User: I have a 63-residue minibinder for 6-carboxy-5,6,7,8-tetrahydropterin synthase from Bdellovibrionales. How does it sit?

Target: MILTLKQNFSSAHLYYQPQWSDEENLKHFGRCFTEHGHGHNYTLEVGFHIADEDLQVKGEQYKALLQNLCNKLDHEHLNFVIPEFKTTIPTTENIALYFLKKLKETLSEKDLHHIRLYEMKDLWTEIRL

Starting binder: QAFRPDDNDPAEIILVVGGLEIIHRMPERQLPRRLAIVEALAEEARREKGEEARIRIRRYRRQ

This is the structural model for those sequences.
């Protein structure tokens, strides 16, 4: 079966290429380029492949895993707390890939069905495995 | 002229890279800006990881 879990978190980010001038950054990123960043209310959704007999034990494990990952980002500035985002733009796509990387430290790809990161109800990125 | 439903209709950019399918959902009006970002990601994957990357666009009004 597929167990789908959701976790909310709120984080700020800045779209910035350090090798570009401020003019080039403003031209490409517009409002997403500010020296102060801006915030979003994200929802992380993860689908897990799980056997029915494992649901109670592993379900709680997976819930705790998502809570831990999201809590580390909640009320944080992504460019500062995620080392990769000092040089990589924290787009919705790259944040979703970050979550895939973190989940794979504990789980295999075969345990994962999908990862979806909502920036808004109608704006999201999904990684299908 | 009044906004056509196309501006608010869902659009998807589908990036296939590194054995993954990455689907980006947004309103049609945001598609040009989002596509530029996805194209940059695809180019980075090709250059830095030697991966093939393919981009498709899916629109729901063109049935």
């Amino acid at each position: 079966m597929i167990l789908t879990l959701k976790q909310n978190f709120s984080s700020a980010h800045l779209y910035y290429q350090p090798q570009w001038s401020d003019e080039e950054n403003l031209k490409h990123f517009g409002r997403c380029f500010t020296e102060h960043g801006h915030g979003h209310n994200y929802t992380l959704e993860v689908g897990f492949h799980i056997a029915d007999e494992d649901l109670q034990v592993k379900g709680e494990q997976y819930k705790a895993l998502l809570q831990n990952l999201c809590n580390k980002l909640d009320h944080e500035h992504l460019n500062f707390v995620i080392p990769e985002f000092k040089t990589t733009i924290p787009t919705t796509e790259n944040i979703a890939l970050y979550f895939l990387k973190k989940l794979k430290e504990t789980l295999s790809e075969k345990d994962l069905h999908h990862i979806r990161l909502y920036e808004m109800k109608d704006l999201w990125t999904e990684i299908r495995l | 002229q009044a906004f056509r439903p196309d501006d608010n209709d869902p659009a998807e950019i589908i990036l296939v890279v590194g054995g993954l399918e990455i689907i980006h959902r947004m309103p049609e009006r945001q598609l040009p800006r989002r596509l530029a970002i996805v194209e940059a990601l695809a180019e980075e994957a090709r250059r830095e990881k030697g991966e093939e990357a393919r981009i498709r666009i899916r629109r729901y009004r063109r049935q």

Expert: Every structure and outcome here is computed, not measured. The binder's second strand pairs with a target strand, with Glu21, Ile23 and Arg25 making backbone hydrogen bonds to target Arg128, Glu126 and Trp124. Binder Leu20 and Ile22 rest against target Ile127, and His24 hydrogen-bonds to target Glu93. From the binder's helix, Arg34 forms a salt bridge with Glu93, Leu41 lies against it, and Ile37 meets target Thr91.

User: What does Ile23→Val/His24→Phe do in the first round?

Expert: Predicted binding is reduced. Val23 keeps isoleucine's contacts, but Phe24 lies against target Glu93 and Thr125 without histidine's hydrogen bond. Leaving that carboxylate without this partner may be the cost, though neither edit is tested alone.

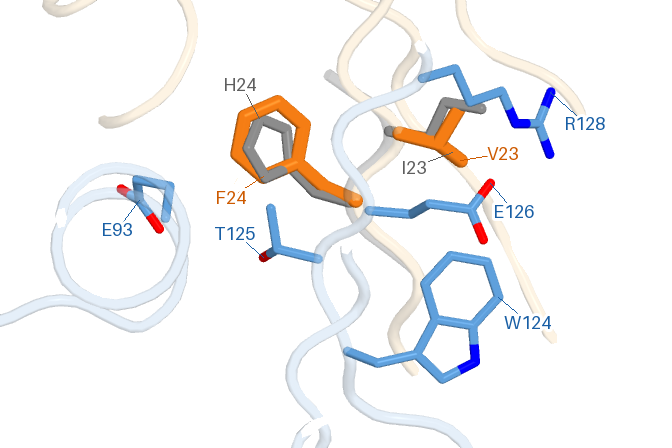
Ile23→Val/His24→Phe near Glu93, Trp124 and Thr125, with old side chains gray, new ones orange and target residues blue. These views use one predicted model apiece and draw its polar contacts as dashes; the discussion ignores those that don't recur across predictions.

User: And Arg25→Glu?

Expert: Computed binding goes down. Glu25 keeps the strand pairing and adds a hydrogen bond to target Trp124, while binder Arg34 loses its salt bridge. Target Asp122 is nearby, so a negative charge probably fits poorly.

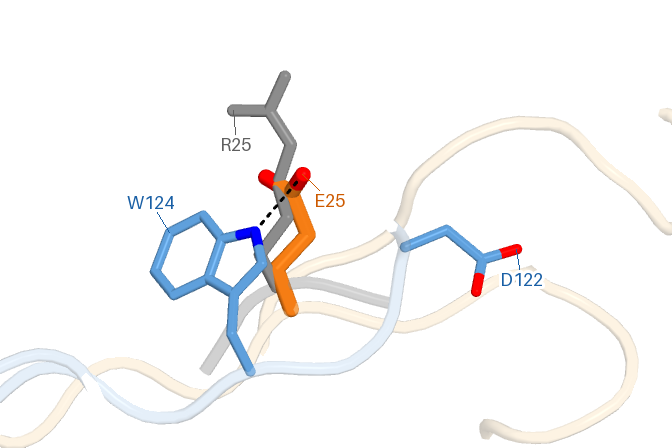
Arg25→Glu with target Asp122 and Trp124.

User: What about Ile23→Met/Arg25→Tyr/Arg34→Val/Val38→Thr?

Expert: It is inferior by the score. Tyr25 lies against target Asp122 and Trp124, but Met23 loses target Arg128, Val34 cannot bridge to Glu93, and Thr38 has no lasting contact. The blame cannot be divided.

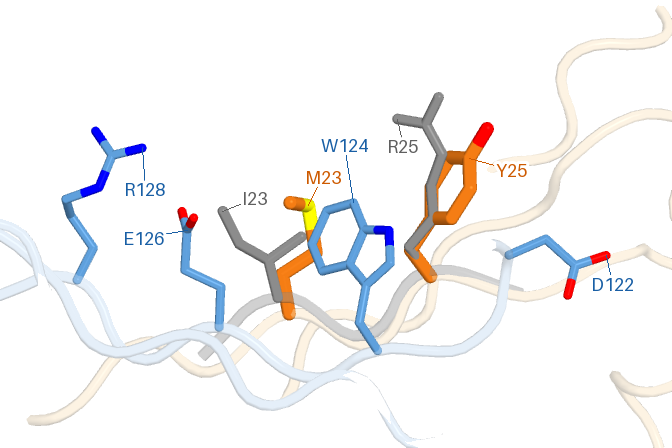
Ile23→Met and Arg25→Tyr with target Asp122, Trp124 and Arg128.

User: Leu20→Met?

Expert: Predicted binding is essentially unchanged. Leucine sits against target Ile127 and Leu129, whereas flexible methionine brushes a wider, mostly hydrophobic patch reaching Leu97 and Leu100. Leu20 stays.

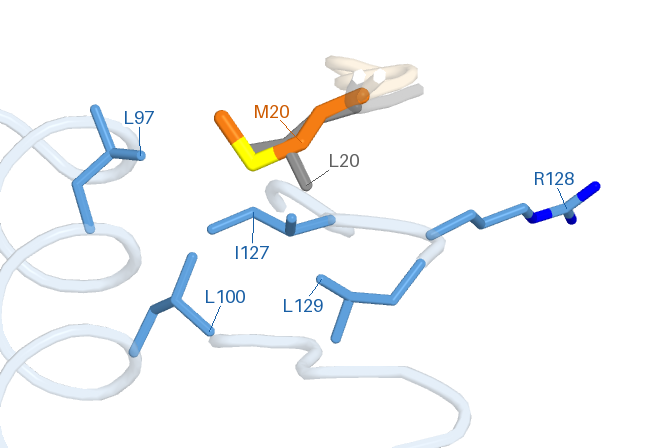
Leu20→Met with target Leu97, Leu100, Ile127 and Leu129.

User: How does Met26→Ala/Gln30→Leu fare?

Expert: Computed binding goes up, and this becomes the baseline. Both positions, at the strand's end and in the helix, only graze target Leu123 before and after, though binder His24 now rests against it. Leucine may suit that hydrophobic neighbor better than glutamine, but the edits are not separated.

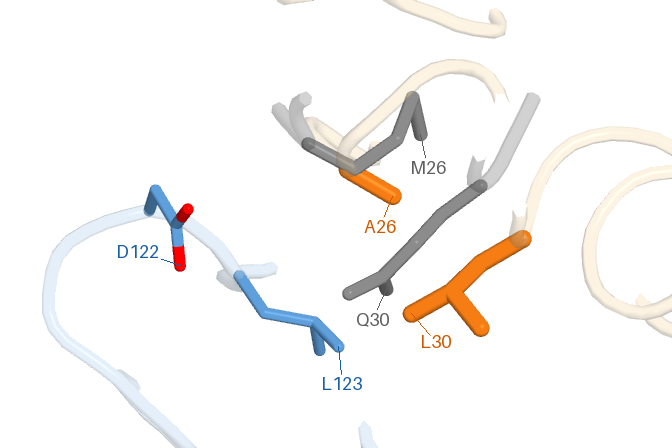
Met26→Ala/Gln30→Leu with target Asp122 and Leu123.

User: Arg33→Pro, in the helix?

Expert: It is predicted to be harmless, with no gain, so Arg33 stays. Arginine skims target His28 and Phe29, while proline settles against His28. Binder Arg34 gains bonds to target Tyr15 and Glu119, and His24 loses Leu123.

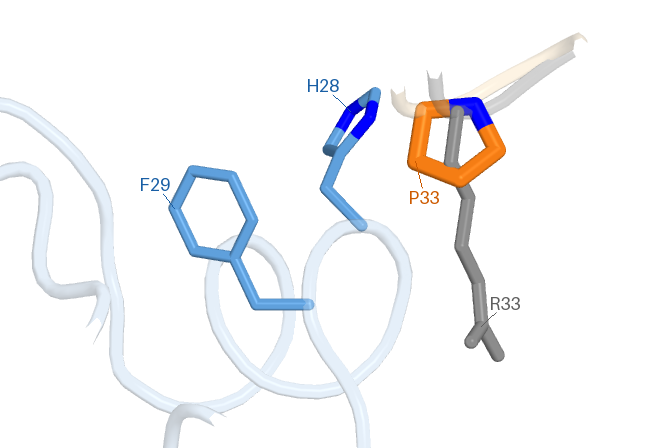
Arg33→Pro with target His28 and Phe29.

User: Glu21→Phe?

Expert: Predicted binding is reduced. The backbone bond to target Arg128 survives, but the salt bridge that glutamate makes with it in this baseline is gone, which plausibly explains the drop.

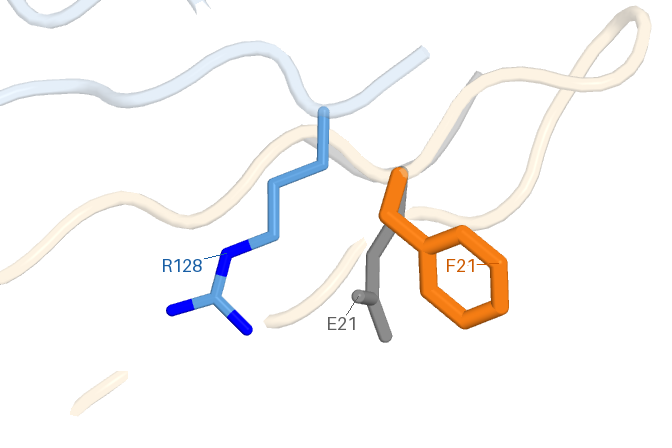
Glu21→Phe with target Arg128.

User: What happens with Glu21→Gln/Ile22→Val/Ile23→Lys/Arg34→Met?

Expert: Computed binding goes down sharply, and the binder cannot be placed reliably. The edits remove the charges that pair with target Arg128 and Glu93, and put lysine where isoleucine lies against Trp124 and Arg128. Any of these could contribute.

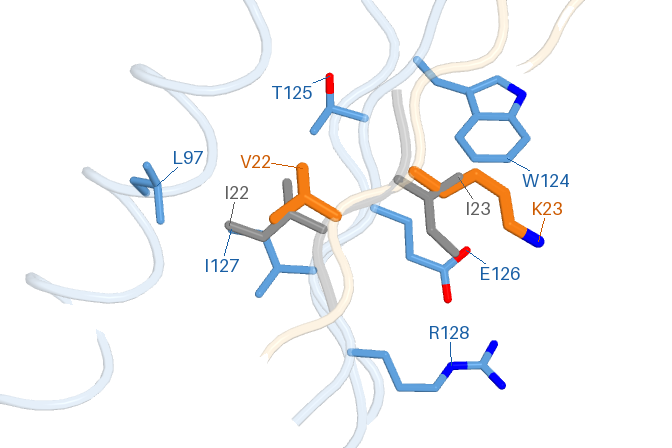
Ile23→Lys and Ile22→Val with target Trp124, Ile127 and Arg128.

User: His24→Arg?

Expert: Predicted binding is improved, making this the baseline. Histidine hydrogen-bonds to target Glu93 and Thr125. The longer, positively charged arginine forms salt bridges with both Glu93 and Glu119, and keeps the hydrogen bond to the Trp124 backbone. Binder Arg25 also gains a salt bridge to target Asp122. Matching this acidic patch is the likely benefit.

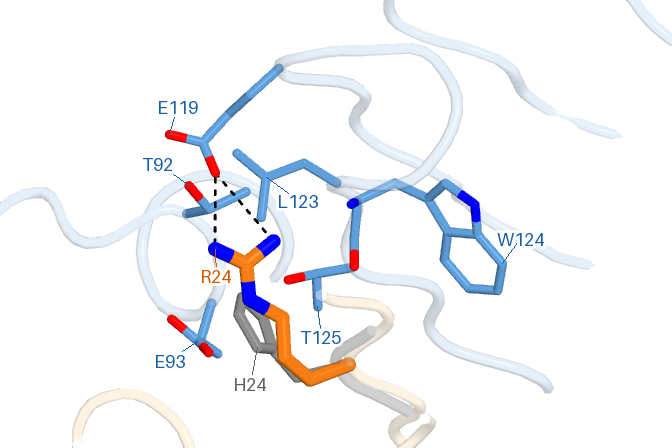
His24→Arg with target Glu93, Glu119 and Trp124.

User: Ile23→Leu/Arg33→Ile?

Expert: The pair is predicted to be harmful. Leu23 keeps target Arg128 but loses Trp124, while position 33 stays at the fringe. Isoleucine's branching may fit this strand better, though binder Arg34 also switches from target Glu93 to Glu119.

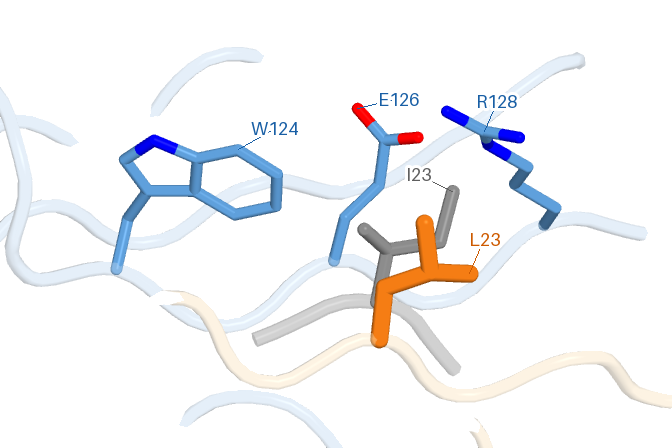
Ile23→Leu with target Trp124, Glu126 and Arg128.

User: Ile23→Tyr/Arg25→Met?

Expert: It is far inferior by the score, with no dependable placement. Both original residues lie against target Trp124. Tyrosine may be too bulky there, and methionine cannot form arginine's salt bridge with Asp122.

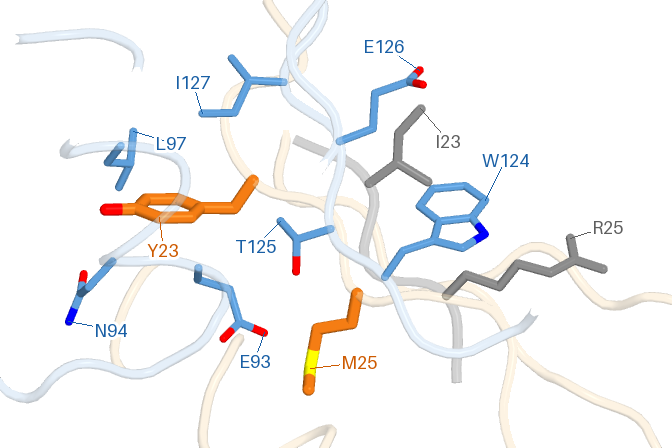
Ile23→Tyr/Arg25→Met laid onto the earlier design's pose, with target Trp124, Glu126 and Ile127.

User: Gly19→Ala/Leu20→Asn/Arg24→Leu/Arg34→Tyr?

Expert: Predicted binding is greatly reduced. The binder shifts, leaving positions 19, 20 and 24 without lasting contacts, while Tyr34 meets target Met1 and Asp52 instead of Glu93. Losing a hydrophobic contact and the salt bridges together probably undoes the original fit.

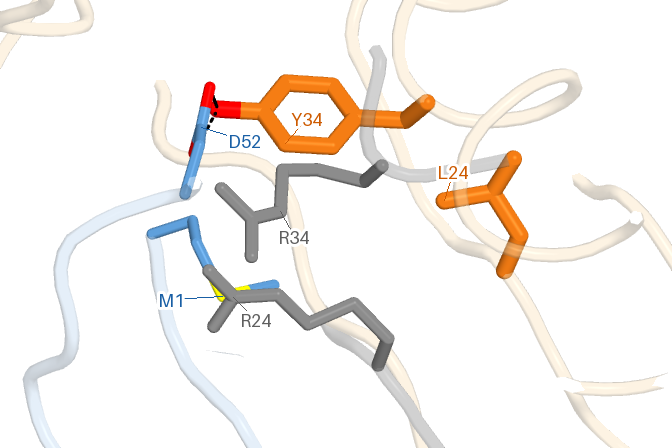
Arg24→Leu and Arg34→Tyr, the old binder laid onto the new pose, with target Met1 and Asp52.

User: Glu21→Ala/Ile23→Gln/Arg24→Leu/Arg33→Tyr?

Expert: Computed binding goes down steeply. The backbone bonds at 21 and 23 hold, and Tyr33 rests on target His28 and Phe29. However, Gln23 loses its side-chain contact with Arg128, and Leu24 lies against Glu93 with no charge to offer. The lost Arg24 salt bridges are a likely contributor.

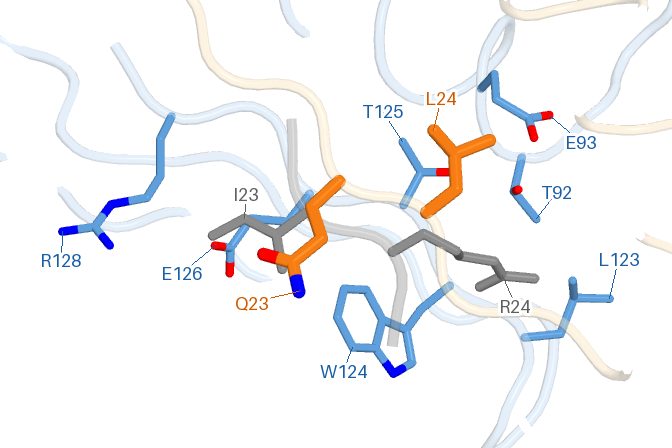
Arg24→Leu and Ile23→Gln with target Glu93, Trp124 and Arg128.

User: What about Glu21→Phe on the current baseline?

Expert: This time predicted binding is about unchanged, and Glu21 stays. The backbone bond to target Arg128 persists, and this baseline shows no Glu21 salt bridge to lose, which may explain the difference from the earlier round.

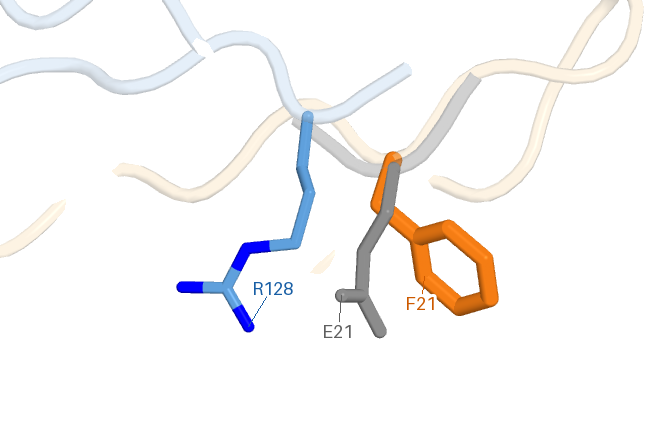
Glu21→Phe beside target Arg128.

User: Arg33→Glu/Lys49→Glu?

Expert: These charge reversals are predicted to be harmless but are not kept. Position 33 loses only a glancing contact with target Phe29, and 49 has no lasting contact either way. Binder Arg34's salt bridge to Glu93 also disappears, suggesting it is dispensable here.

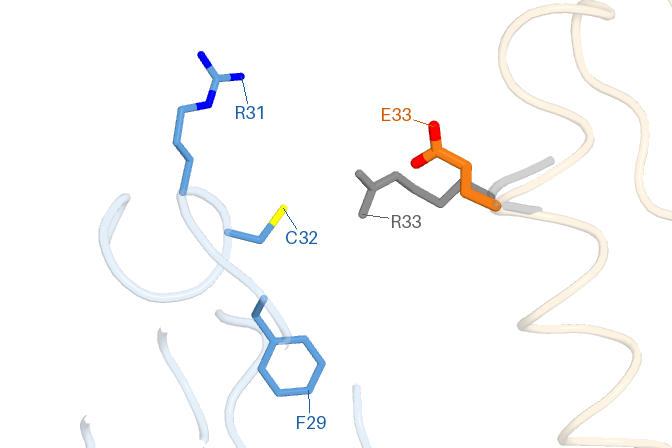
Arg33→Glu with target Phe29, Arg31 and Cys32.

User: Ala2→Ser/Asn8→Asp/Arg34→Lys/Glu51→Leu?

Expert: It is superior by the score and becomes the baseline. Loop positions 2, 8 and 51 make no lasting target contact, and Lys34 gives up the Glu93 salt bridge for a light touch on target Leu123. Binder Pro10 now meets target Asp122, but the contacts do not clearly explain the gain.

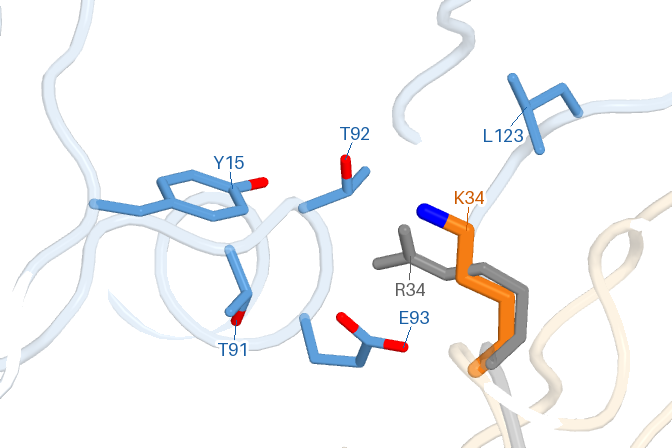
Arg34→Lys with target Glu93 and Leu123.

User: Leu20→Phe/Arg24→Tyr/Arg25→Tyr/Leu30→Tyr?

Expert: The set is predicted to be very harmful. The tyrosines at 24 and 25 still touch the target, but the salt bridges to Glu93, Glu119 and Asp122 vanish. Phe20 loses target Leu129, and Tyr30 only skims Leu123. Aromatic bulk seems a poor substitute for charge here.

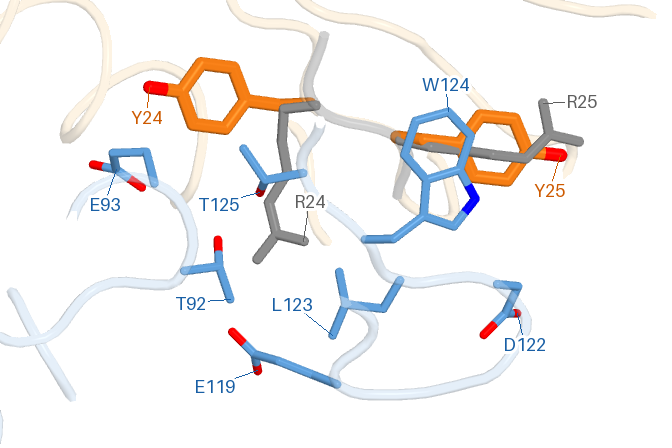
Arg24→Tyr and Arg25→Tyr with target Glu93, Glu119 and Asp122.

User: Asp8→Asn/Arg24→Trp/Ala26→Met/Glu52→Pro?

Expert: Predicted binding is reduced. Trp24 hydrogen-bonds to target Glu93 but forms no salt bridges, and Met26 adds a backbone bond to Asp122. Binder Pro10, Leu30 and Ile37 lose their contacts, while 8 and 52 remain off the interface. Losing Arg24 is again a suspect, though not isolated.

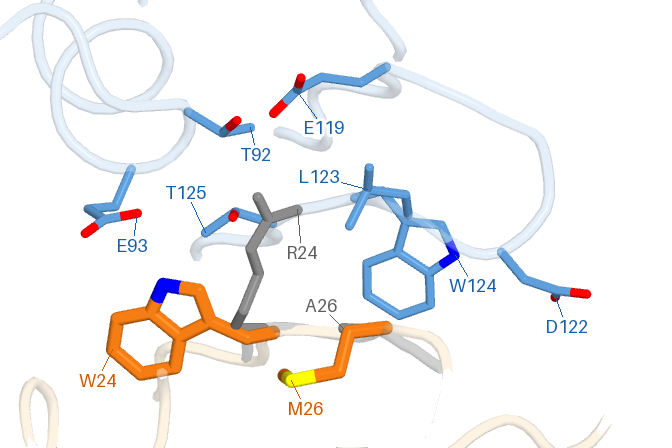
Arg24→Trp and Ala26→Met with target Glu93, Glu119 and Asp122.

User: Glu12→Asp/Leu20→Val?

Expert: Computed binding holds about level, so the baseline stays. Position 12 grazes target Trp124 either way, and the shorter Val20 touches Ile127 and Leu129 more lightly, apparently at little cost.

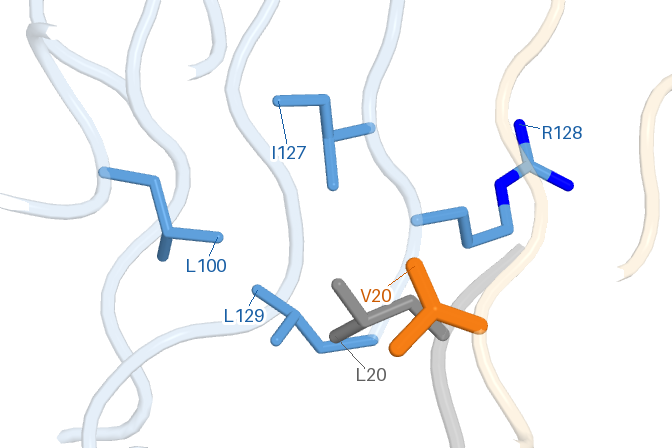
Leu20→Val with target Ile127, Arg128 and Leu129.

User: Which design comes out best?

Expert: The one carrying Ala2→Ser/Asn8→Asp/His24→Arg/Met26→Ala/Gln30→Leu/Arg34→Lys/Glu51→Leu. It is far superior to the start by the score, and its interface is predicted with confidence.

Its sequence: QSFRPDDDDPAEIILVVGGLEIIRRAPERLLPRKLAIVEALAEEARREKGLEARIRIRRYRRQ

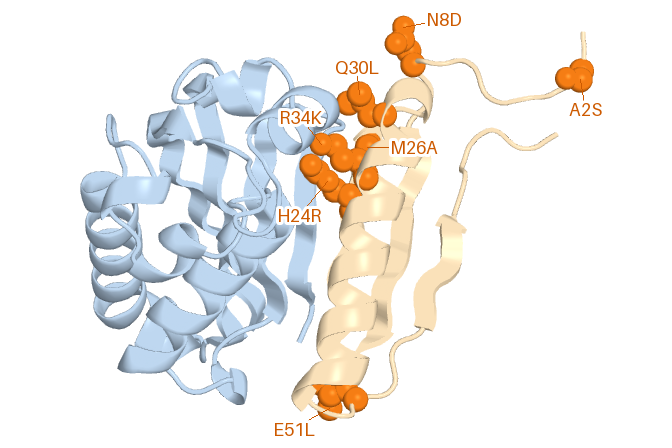
The whole final complex, target pale blue and binder pale orange, with side chains that differ from the start as orange spheres.

User: So what does this target want from a binder?

Expert: The predictions favor a strand that pairs through binder positions 21, 23 and 25 with target Arg128, Glu126 and Trp124, and presents positive charge to the acidic patch. Arg24, bridging Glu93 and Glu119, is the clearest single gain, and Arg25 complements Asp122.

They also favor isoleucine at 23, against target Trp124 and Arg128, and an aliphatic residue at 20 near Ile127 and Leu129, where leucine, methionine and valine all serve. Binder Leu30, Ile37 and Leu41 add helix contacts with target Leu123, Glu93 and Thr91, Ile37 taking Thr91 and Leu41 taking Glu93. Position 33 is tolerant, the side chain at 21 matters on some baselines, and 34 need not form a salt bridge.

The predictions argue against an acid at 25, aromatic or aliphatic residues at 24, and replacing Ile23, although the evidence against those changes at 23 and 24 comes from combined edits.